# Designing a minibinder for a phage head morphogenesis domain-containing protein

The target is a phage head morphogenesis domain-containing protein from Gammaproteobacteria.

Target sequence: MSLFGRFLKGKSESGATAEQPPQASKSSIPVVKGDFSRVTEAVKADLWQAIVQTEDIPAESAEFVYEVALRTAVSGNLYEMAEALKSLGIQKQRATDLCRWLPRRAKSLISRDERIKLGLTEAIWVYSGAPCMANPSDGESKSRDEAHRLANGQKFNIADGLALNGKNTWPGYEQDCKCSSKSVLPF

Starting binder sequence: QSSEEQDMKRELLEELAYQLKDRMKKNGDPDENKELKKKFMDFAKDNGFDPKEVESMMDKVLN

Predicted complex (target, then binder):
């Protein structure tokens, strides 16, 4: 419930980017051509907010990145995303990281919604064995990875996610998260 | 709805069929396992799957 209030608070981001009309209406999600019927409006809103809040993505490129990330989340074609980000002049390693994260974030929630539609309520958190961090020297990244590692084998409500480090999250949802899940029989 | 949505549901159903297999192995009670298989068939039917398709999937996974 409180998560929806945070989406509305995004409307305070208007100041420095007031010359870019789409961002003045923080609740306005870009319309993307194509068949995205399997993607809910909530998932689209989450992806859009993640992009708008990403400092490395120039405001003038945000709609383009959103379009490509959304298509990639549905198609699974990471090469399209990688090529699109290289064209924006974003530092190469950062473009690679965003290419992996943004579509995976959306796909994590798409997968959640599909499981809910099937009538599933629970899943088991699976830690891949690869650290959920970009920089092993970073203490905060280590603490986050430790929380994800300790979550391994824990059952969680698919709709709610699992509370890790004070935030509800899903496998693959956060940047650098390499976790997955296993479905649980609902009977 | 779309064939893409049905394909994703089918992949999830197959994942659940493997979980059913694991539970049946651990359970060991033939009568309870028969009931578990019935519940799986009912779940798949409630989600719009053709019973013959589900039987074929279960034969593949359980055998």
């Amino acid at each position: 419930m409180s998560l929806f209030g945070r989406f509305l608070k995004g409307k305070s981001e208007s100041g420095a980017t007031a010359e870019q009309p789409p961002q003045a209406s923080k609740s306005s999600i870009p319309v993307v051509k194509g068949d995205f019927s399997r993607v809910t409006e909530a998932v689209k809103a989450d992806l859009w907010q993640a992009i708008v809040q990403t400092e490395d993505i120039p405001a003038e490129s945000a709609e383009f990145v959103y379009e490509v990330a959304l298509r990639t989340a549905v198609s699974g074609n990471l090469y399209e995303m990688a090529e699109a980000l290289k064209s924006l002049g974003i530092q190469k390693q950062r473009a690679t990281d965003l290419c992996r994260w943004l579509p995976r974030r959306a796909k994590s929630l798409i997968s959640r919604d599909e499981r809910i539609k099937l009538g599933l309520t629970e899943a088991i958190w699976v830690y891949s064995g690869a650290p959920c961090m970009a920089n092993p020297s970073d203490g905060e990244s280590k603490s986050r990875d430790e929380a994800h590692r300790l979550a391994n084998g824990q059952k969680f409500n698919i709709a709610d996610g699992l509370a890790l480090n004070g935030k509800n999250t899903w496998p693959g949802y956060e940047q650098d998260c390499k976790c997955s899940s296993k479905s649980v029989l609902p009977f | 709805q779309s064939s893409e949505e049905q394909d994703m549901k089918r992949e999830l159903l197959e994942e659940l069929a493997y979980q059913l297999k694991d539970r049946m192995k651990k359970n060991g009670d033939p009568d309870e396992n028969k009931e578990l298989k019935k519940k799986f068939m009912d779940f798949a039917k409630d989600n719009g799957f053709d019973p013959k398709e589900v039987e074929s999937m279960m034969d593949k996974v359980l055998n």

All structures and binding changes described here are computed predictions, not experimental observations.

## Step 1: E5D, K39D and F43V

With binder mutations E5D, K39D and F43V, predicted binding drops sharply, so the starting design remains the template, the best design so far. The variant has no reliable docked position. Previously, E5 grazed target K117, K39 rested against target F187, and F43 covered target L118, L120 and P186. Shortening both helix 2 side chains may strip away nonpolar contact.

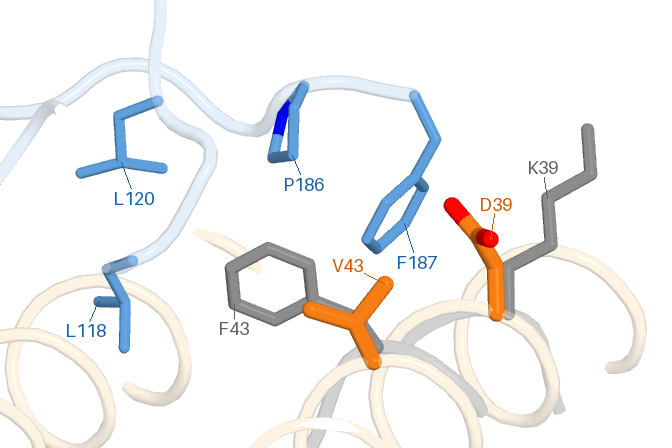
F43V and K39D overlaid on the earlier pose near target L118, L120, P186 and F187, with old side chains gray, new ones orange and target residues blue. Only one of the repeated predictions is pictured each time, with dashes for its possible hydrogen bonds; only those that persist from model to model count as bonds in the text.

## Step 2: E5S, D7R and Q19A

I'd call E5S, D7R and Q19A a predicted winner, and this variant becomes the template. In helix 1, S5 trades a glancing contact with target K117 for a hydrogen bond to target R38, and R7 newly brushes target S75. A19 keeps glutamine's contact with target L185, which binder L20 now also reaches. The three contributions cannot be separated.

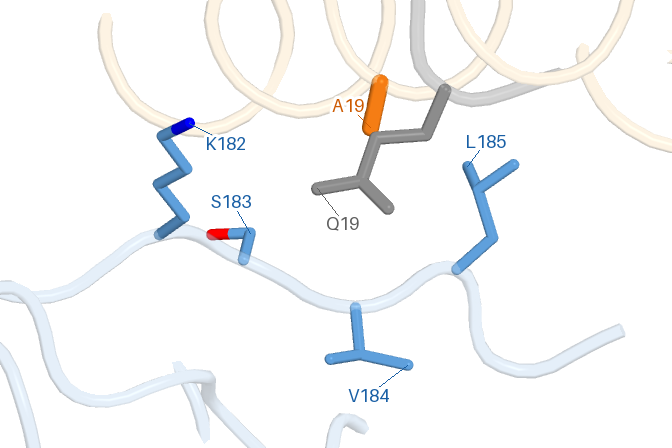
Q19A beside target K182, S183, V184 and L185.

## Step 3: Q1F, E15D and F40P

With Q1F, E15D and F40P, the modelled binder holds the target much less firmly. F1 only grazes target D35, while D15 preserves the salt bridge to target R115. P40 still touches target F187, but proline may distort helix 2, and binder L16 loses target S183 and L185. The template stays.

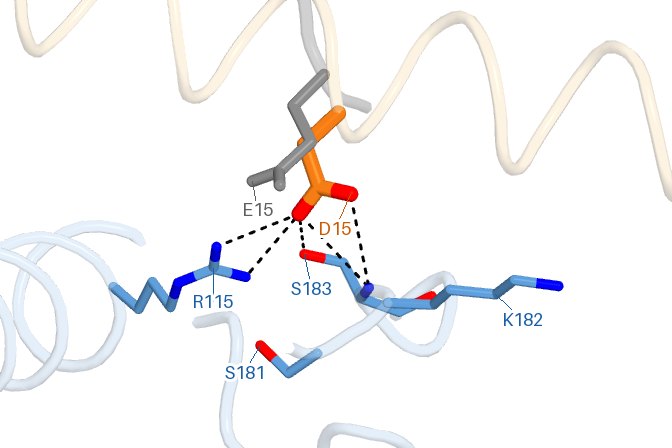
E15D near target R115, S181, K182 and S183.

## Step 4: E4R and L16F

Owing to E4R and L16F, the predicted complex weakens greatly, and both are dropped. R4 keeps the contact with target V74. F16 adds target L118 to leucine's partners, L120, S183 and L185, yet binder L20 and R23 lose target L185. The larger ring may displace its neighbours.

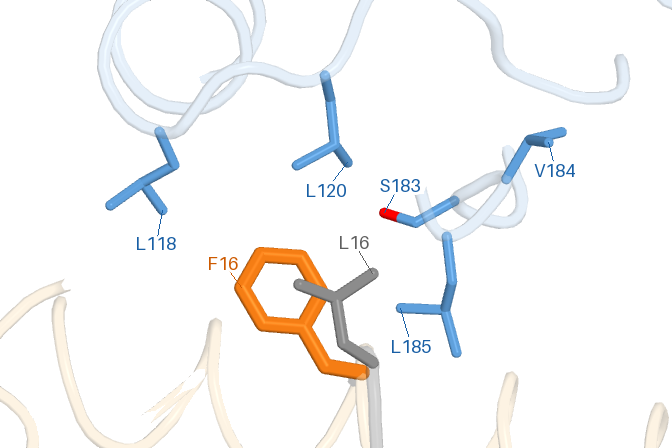
L16F among target L118, L120, S183, V184 and L185.

## Step 5: Q1M, E15D and R23Q

For Q1M, E15D and R23Q, predicted binding shows no clear shift, and the template stands. Position 1 still has no lasting contact, and D15 retains glutamate's bonds to target R115 and S183. Q23 stays against target L185 but gives up a hydrogen bond to the target F187 backbone, which appears dispensable.

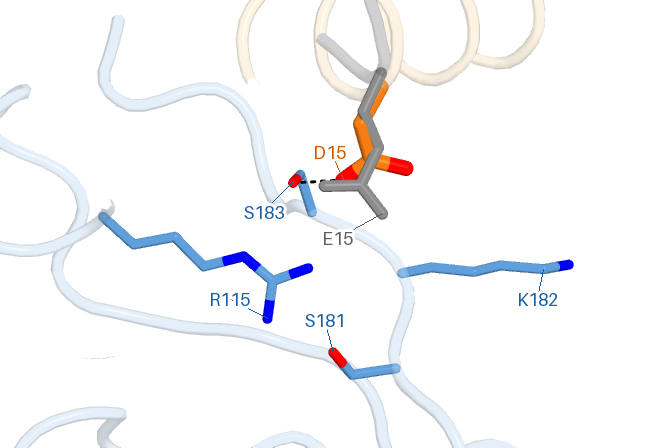
E15D beside target R115 and S183.

## Step 6: L16I and F40L

L16I and F40L rate as a heavy loser for predicted binding and are discarded. I16 keeps target L120 but loses S183 and L185, perhaps because isoleucine branches closer to the backbone. L40 still meets target F187, though without an aromatic ring.

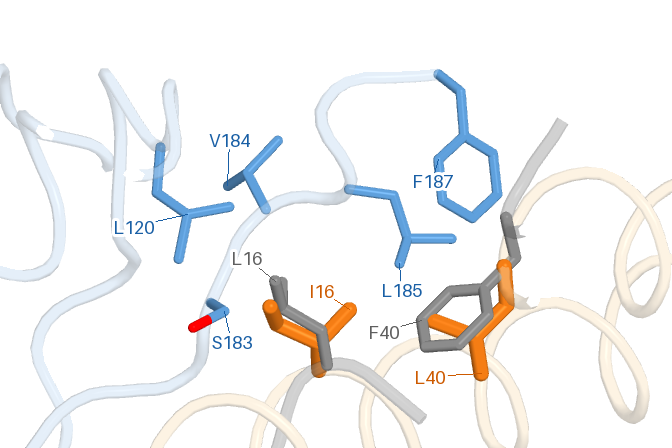
L16I and F40L near target L120, S183, L185 and F187.

## Step 7: L16D and F49Y

With L16D and F49Y, the binder's predicted grip is far weaker, leaving the template in place. The model cannot place the variant with confidence. Aspartate puts a charge where leucine lay against target L120 and L185, a likelier problem than adding a hydroxyl to loop residue F49 beside target L118.

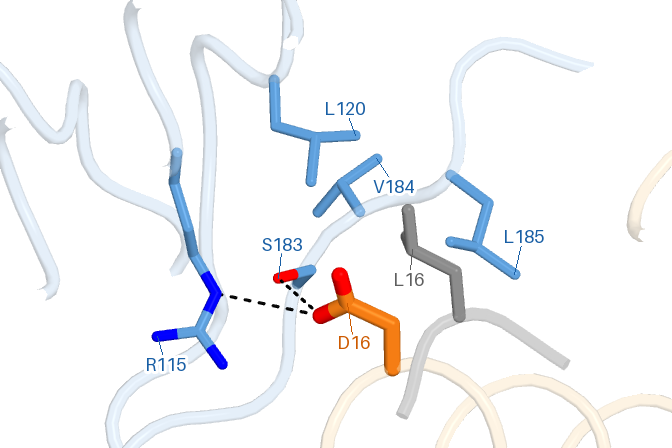
L16D near target R115, L120, S183 and L185.

## Step 8: E4A and F43Y

After E4A and F43Y, the modelled complex stays about as stable, and neither is kept. A4 still touches target V74. Y43 exchanges packing against target L118 and L120 for a hydrogen bond to the L118 backbone, while its ring meets target P186 and F187. The exchange may roughly balance out.

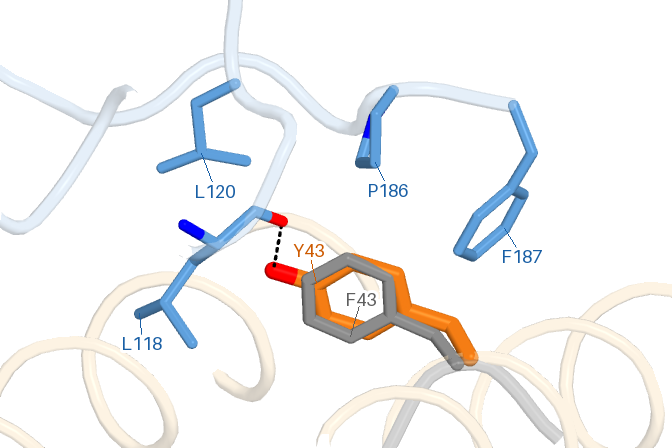
F43Y beside target L118, L120, P186 and F187.

## Step 9: Q1H and E15R

Q1H and E15R send predicted binding steeply downward, so the template is unchanged. Neither residue at position 1 holds on to the target. R15 forfeits the salt bridge to target R115 and the hydrogen bond to target S183, and brings two positive charges together. Repulsion is a plausible cause.

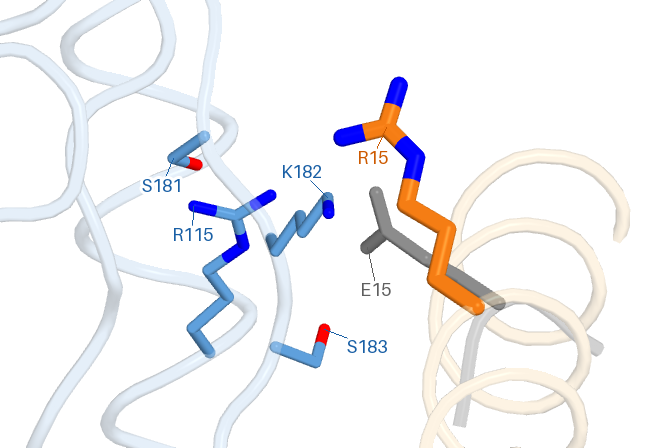
E15R near target R115, S181, K182 and S183.

## Step 10: E4D and R23M

I'd count E4D and R23M a winner for predicted binding, and both enter the template. D4 remains against target V74. M23 replaces arginine's hydrogen bond to the target F187 backbone with packing against that residue, while keeping target L185. Flexible, nonpolar methionine plausibly suits this hydrophobic tail. Binder E11 also gains a salt bridge to target K107, and binder L16 shifts toward target L118.

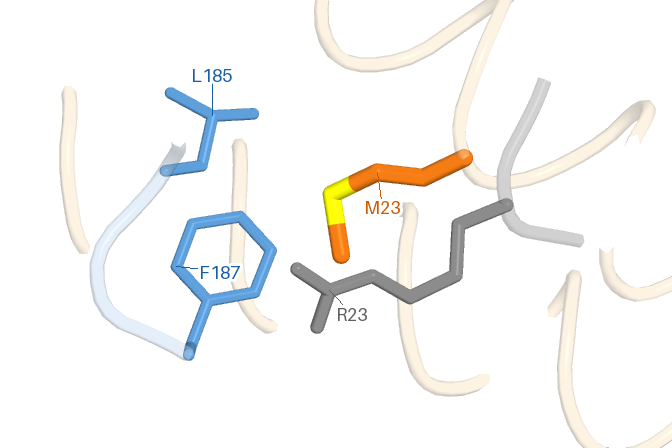
R23M beside target L185 and F187.

## Step 11: L20E and K39E

With L20E and K39E, the binder is predicted to hold much less firmly, and both are rejected. No dependable binding arrangement emerges. L20 only grazed target L185, and K39 lay against target F187. Two new carboxylates may suit these nonpolar residues poorly, and E20 could also disturb the binder's own packing.

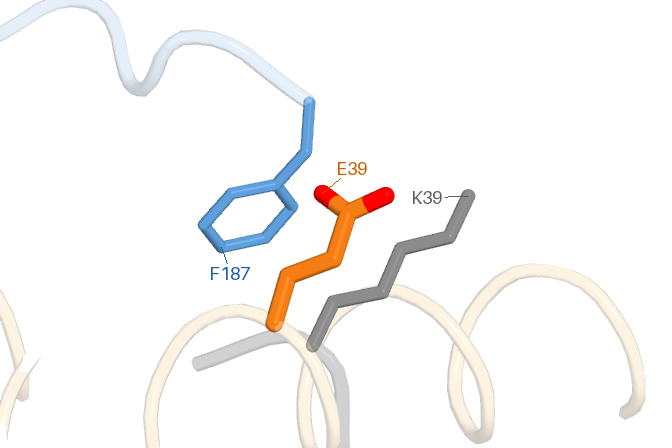
K39E overlaid on the earlier pose beside target F187.

## Step 12: D4T, L20I and K39M

Owing to D4T, L20I and K39M, the computed complex weakens severely, and the template stays. The binder's placement is again uncertain. The old residues touched target V74, L185 and F187, respectively. These modest contacts do not explain so large a loss.

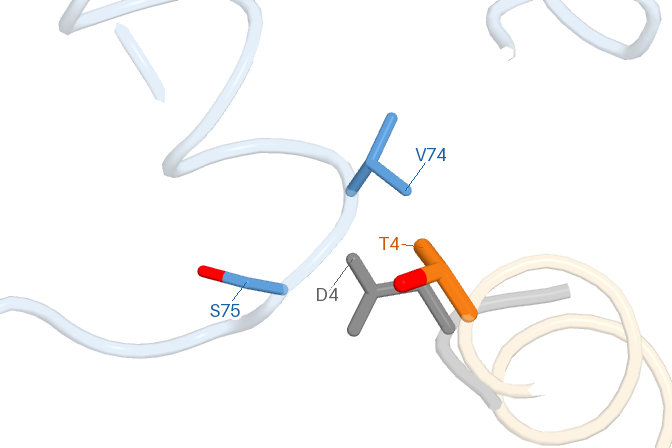
D4T near target V74 and S75.

## Step 13: K9R, E15A and F49Y

K9R, E15A and F49Y leave predicted binding roughly level and are not retained. R9 still lies against target R38, with like charges close together. A15 gives up the salt bridge and merely brushes target R115, suggesting that this bridge is not essential. Y49 grazes target L118 as phenylalanine did, which supports suspecting L16D in step 7.

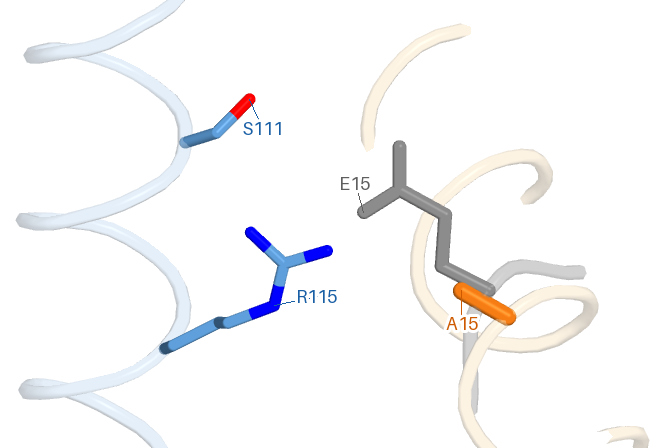
E15A near target S111 and R115.

## Step 14: E15M and N47H

I'd call E15M and N47H neutral for predicted binding, so the template holds. M15 replaces the salt bridge with packing against target R115 and S183. In helix 2, H47 keeps asparagine's contact with target L118 and adds a hydrogen bond to its backbone. These gains may offset the lost charge pair.

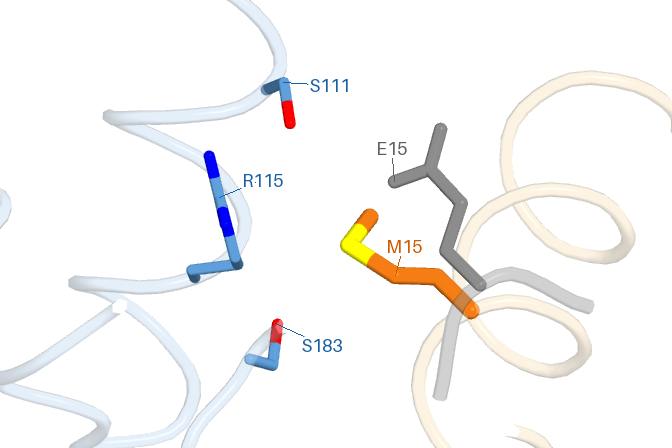
E15M beside target S111, R115 and S183.

## Step 15: K9E and E15D

With K9E and E15D, the modelled binder holds the target more firmly, and this variant becomes the template. E9 keeps lysine's packing against target R38 and adds a salt bridge. D15 maintains the bridge to target R115 and gains hydrogen bonds to the side chain and backbone of target S183. E15D brought no overall gain in steps 3 and 5, which hints at a role for K9E, although the accompanying mutations differed.

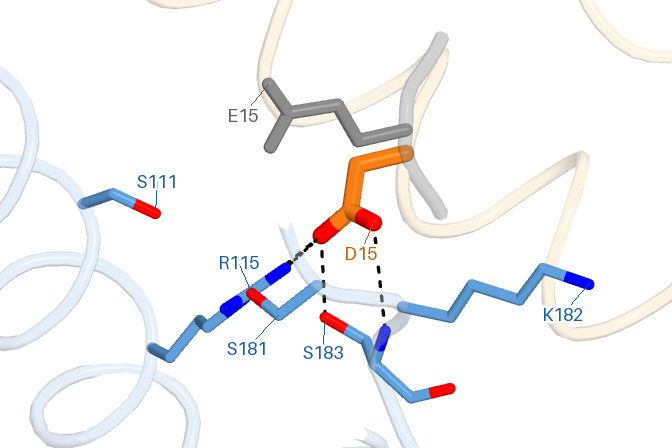
E15D among target S111, R115, S181, K182 and S183.

## Step 16: A19F and N47V

Owing to A19F and N47V, the predicted complex weakens greatly, and neither is adopted. F19 adds target V184 to alanine's partners, S183 and L185, and V47 still meets target L118. However, binder M8 loses target I110 and binder L12 loses target E114. The bulky ring may lever helix 1 out of position.

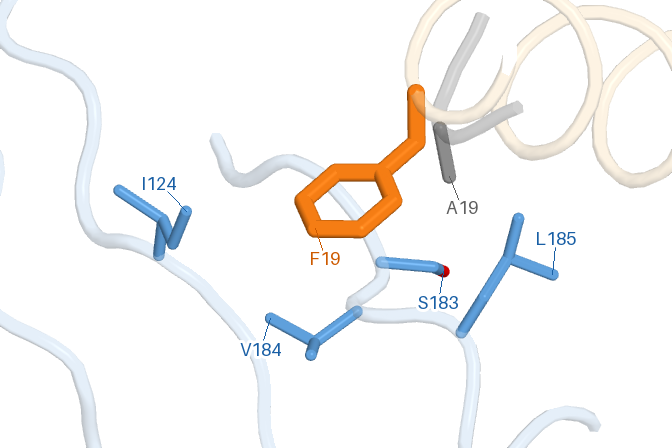
A19F near target I124, S183, V184 and L185.

## Step 17: Q1H, D4L and A19F

For Q1H, D4L and A19F, predicted binding points sharply downward, and the template stays. H1 loses faint contacts with target D35 and R38, L4 swaps target S75 for F36, and binder S2 lets go of target D35. F19 again reaches target V184. Its presence in two large losses suggests crowding, though it is never tested alone.

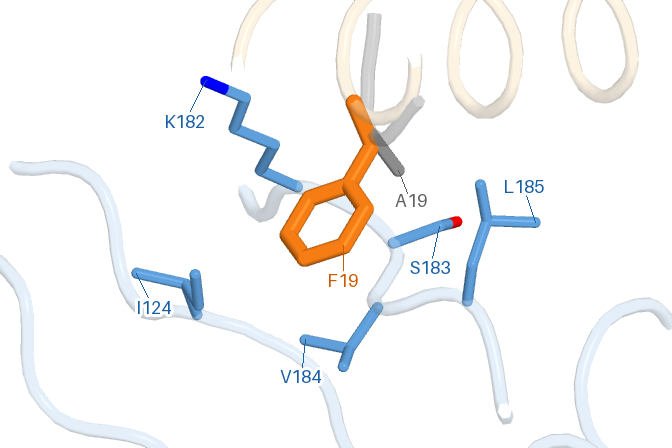
A19F beside target I124, K182, S183, V184 and L185.

## The final design

The best design comes from step 15 and carries E4D, E5S, D7R, K9E, E15D, Q19A and R23M. It is predicted to bind far better than the starting design, with a confidently modelled interface.

Final binder sequence: QSSDSQRMERELLEDLAYALKDMMKKNGDPDENKELKKKFMDFAKDNGFDPKEVESMMDKVLN

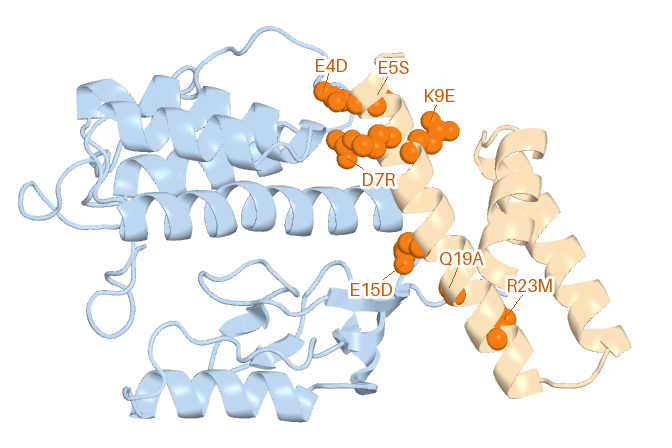
The final complex, with the target pale blue, the binder pale orange and side chains that differ from the start as orange spheres.

## What the target wants from a binder

The predictions favor nonpolar coverage of target L118 and the L185–F187 tail. Binder L12, L16, N47 and F49 meet the former, while M23, L36, K39, F40 and F43 gather around the latter. Leucine is preferred at 16, a small residue at 19, methionine at 23 and aromatic rings at 40 and 43.

They also favor acidic partners for the target's positive charges: binder E9, E11, D15 and D22 pair with target R38, K107, R115 and K182, respectively, although position 15 tolerates alanine and methionine. Near the binder's N-terminus, S2 hydrogen-bonds to target D35, D4 and R7 engage target V74 and S75, and M8 supplies nonpolar contact with target V74 and I110.

The predictions argue against arginine at 15, bulk at 19, proline in helix 2 and replacing L16, L20 or K39. Every variant combines mutations, so these preferences for individual positions remain inferences.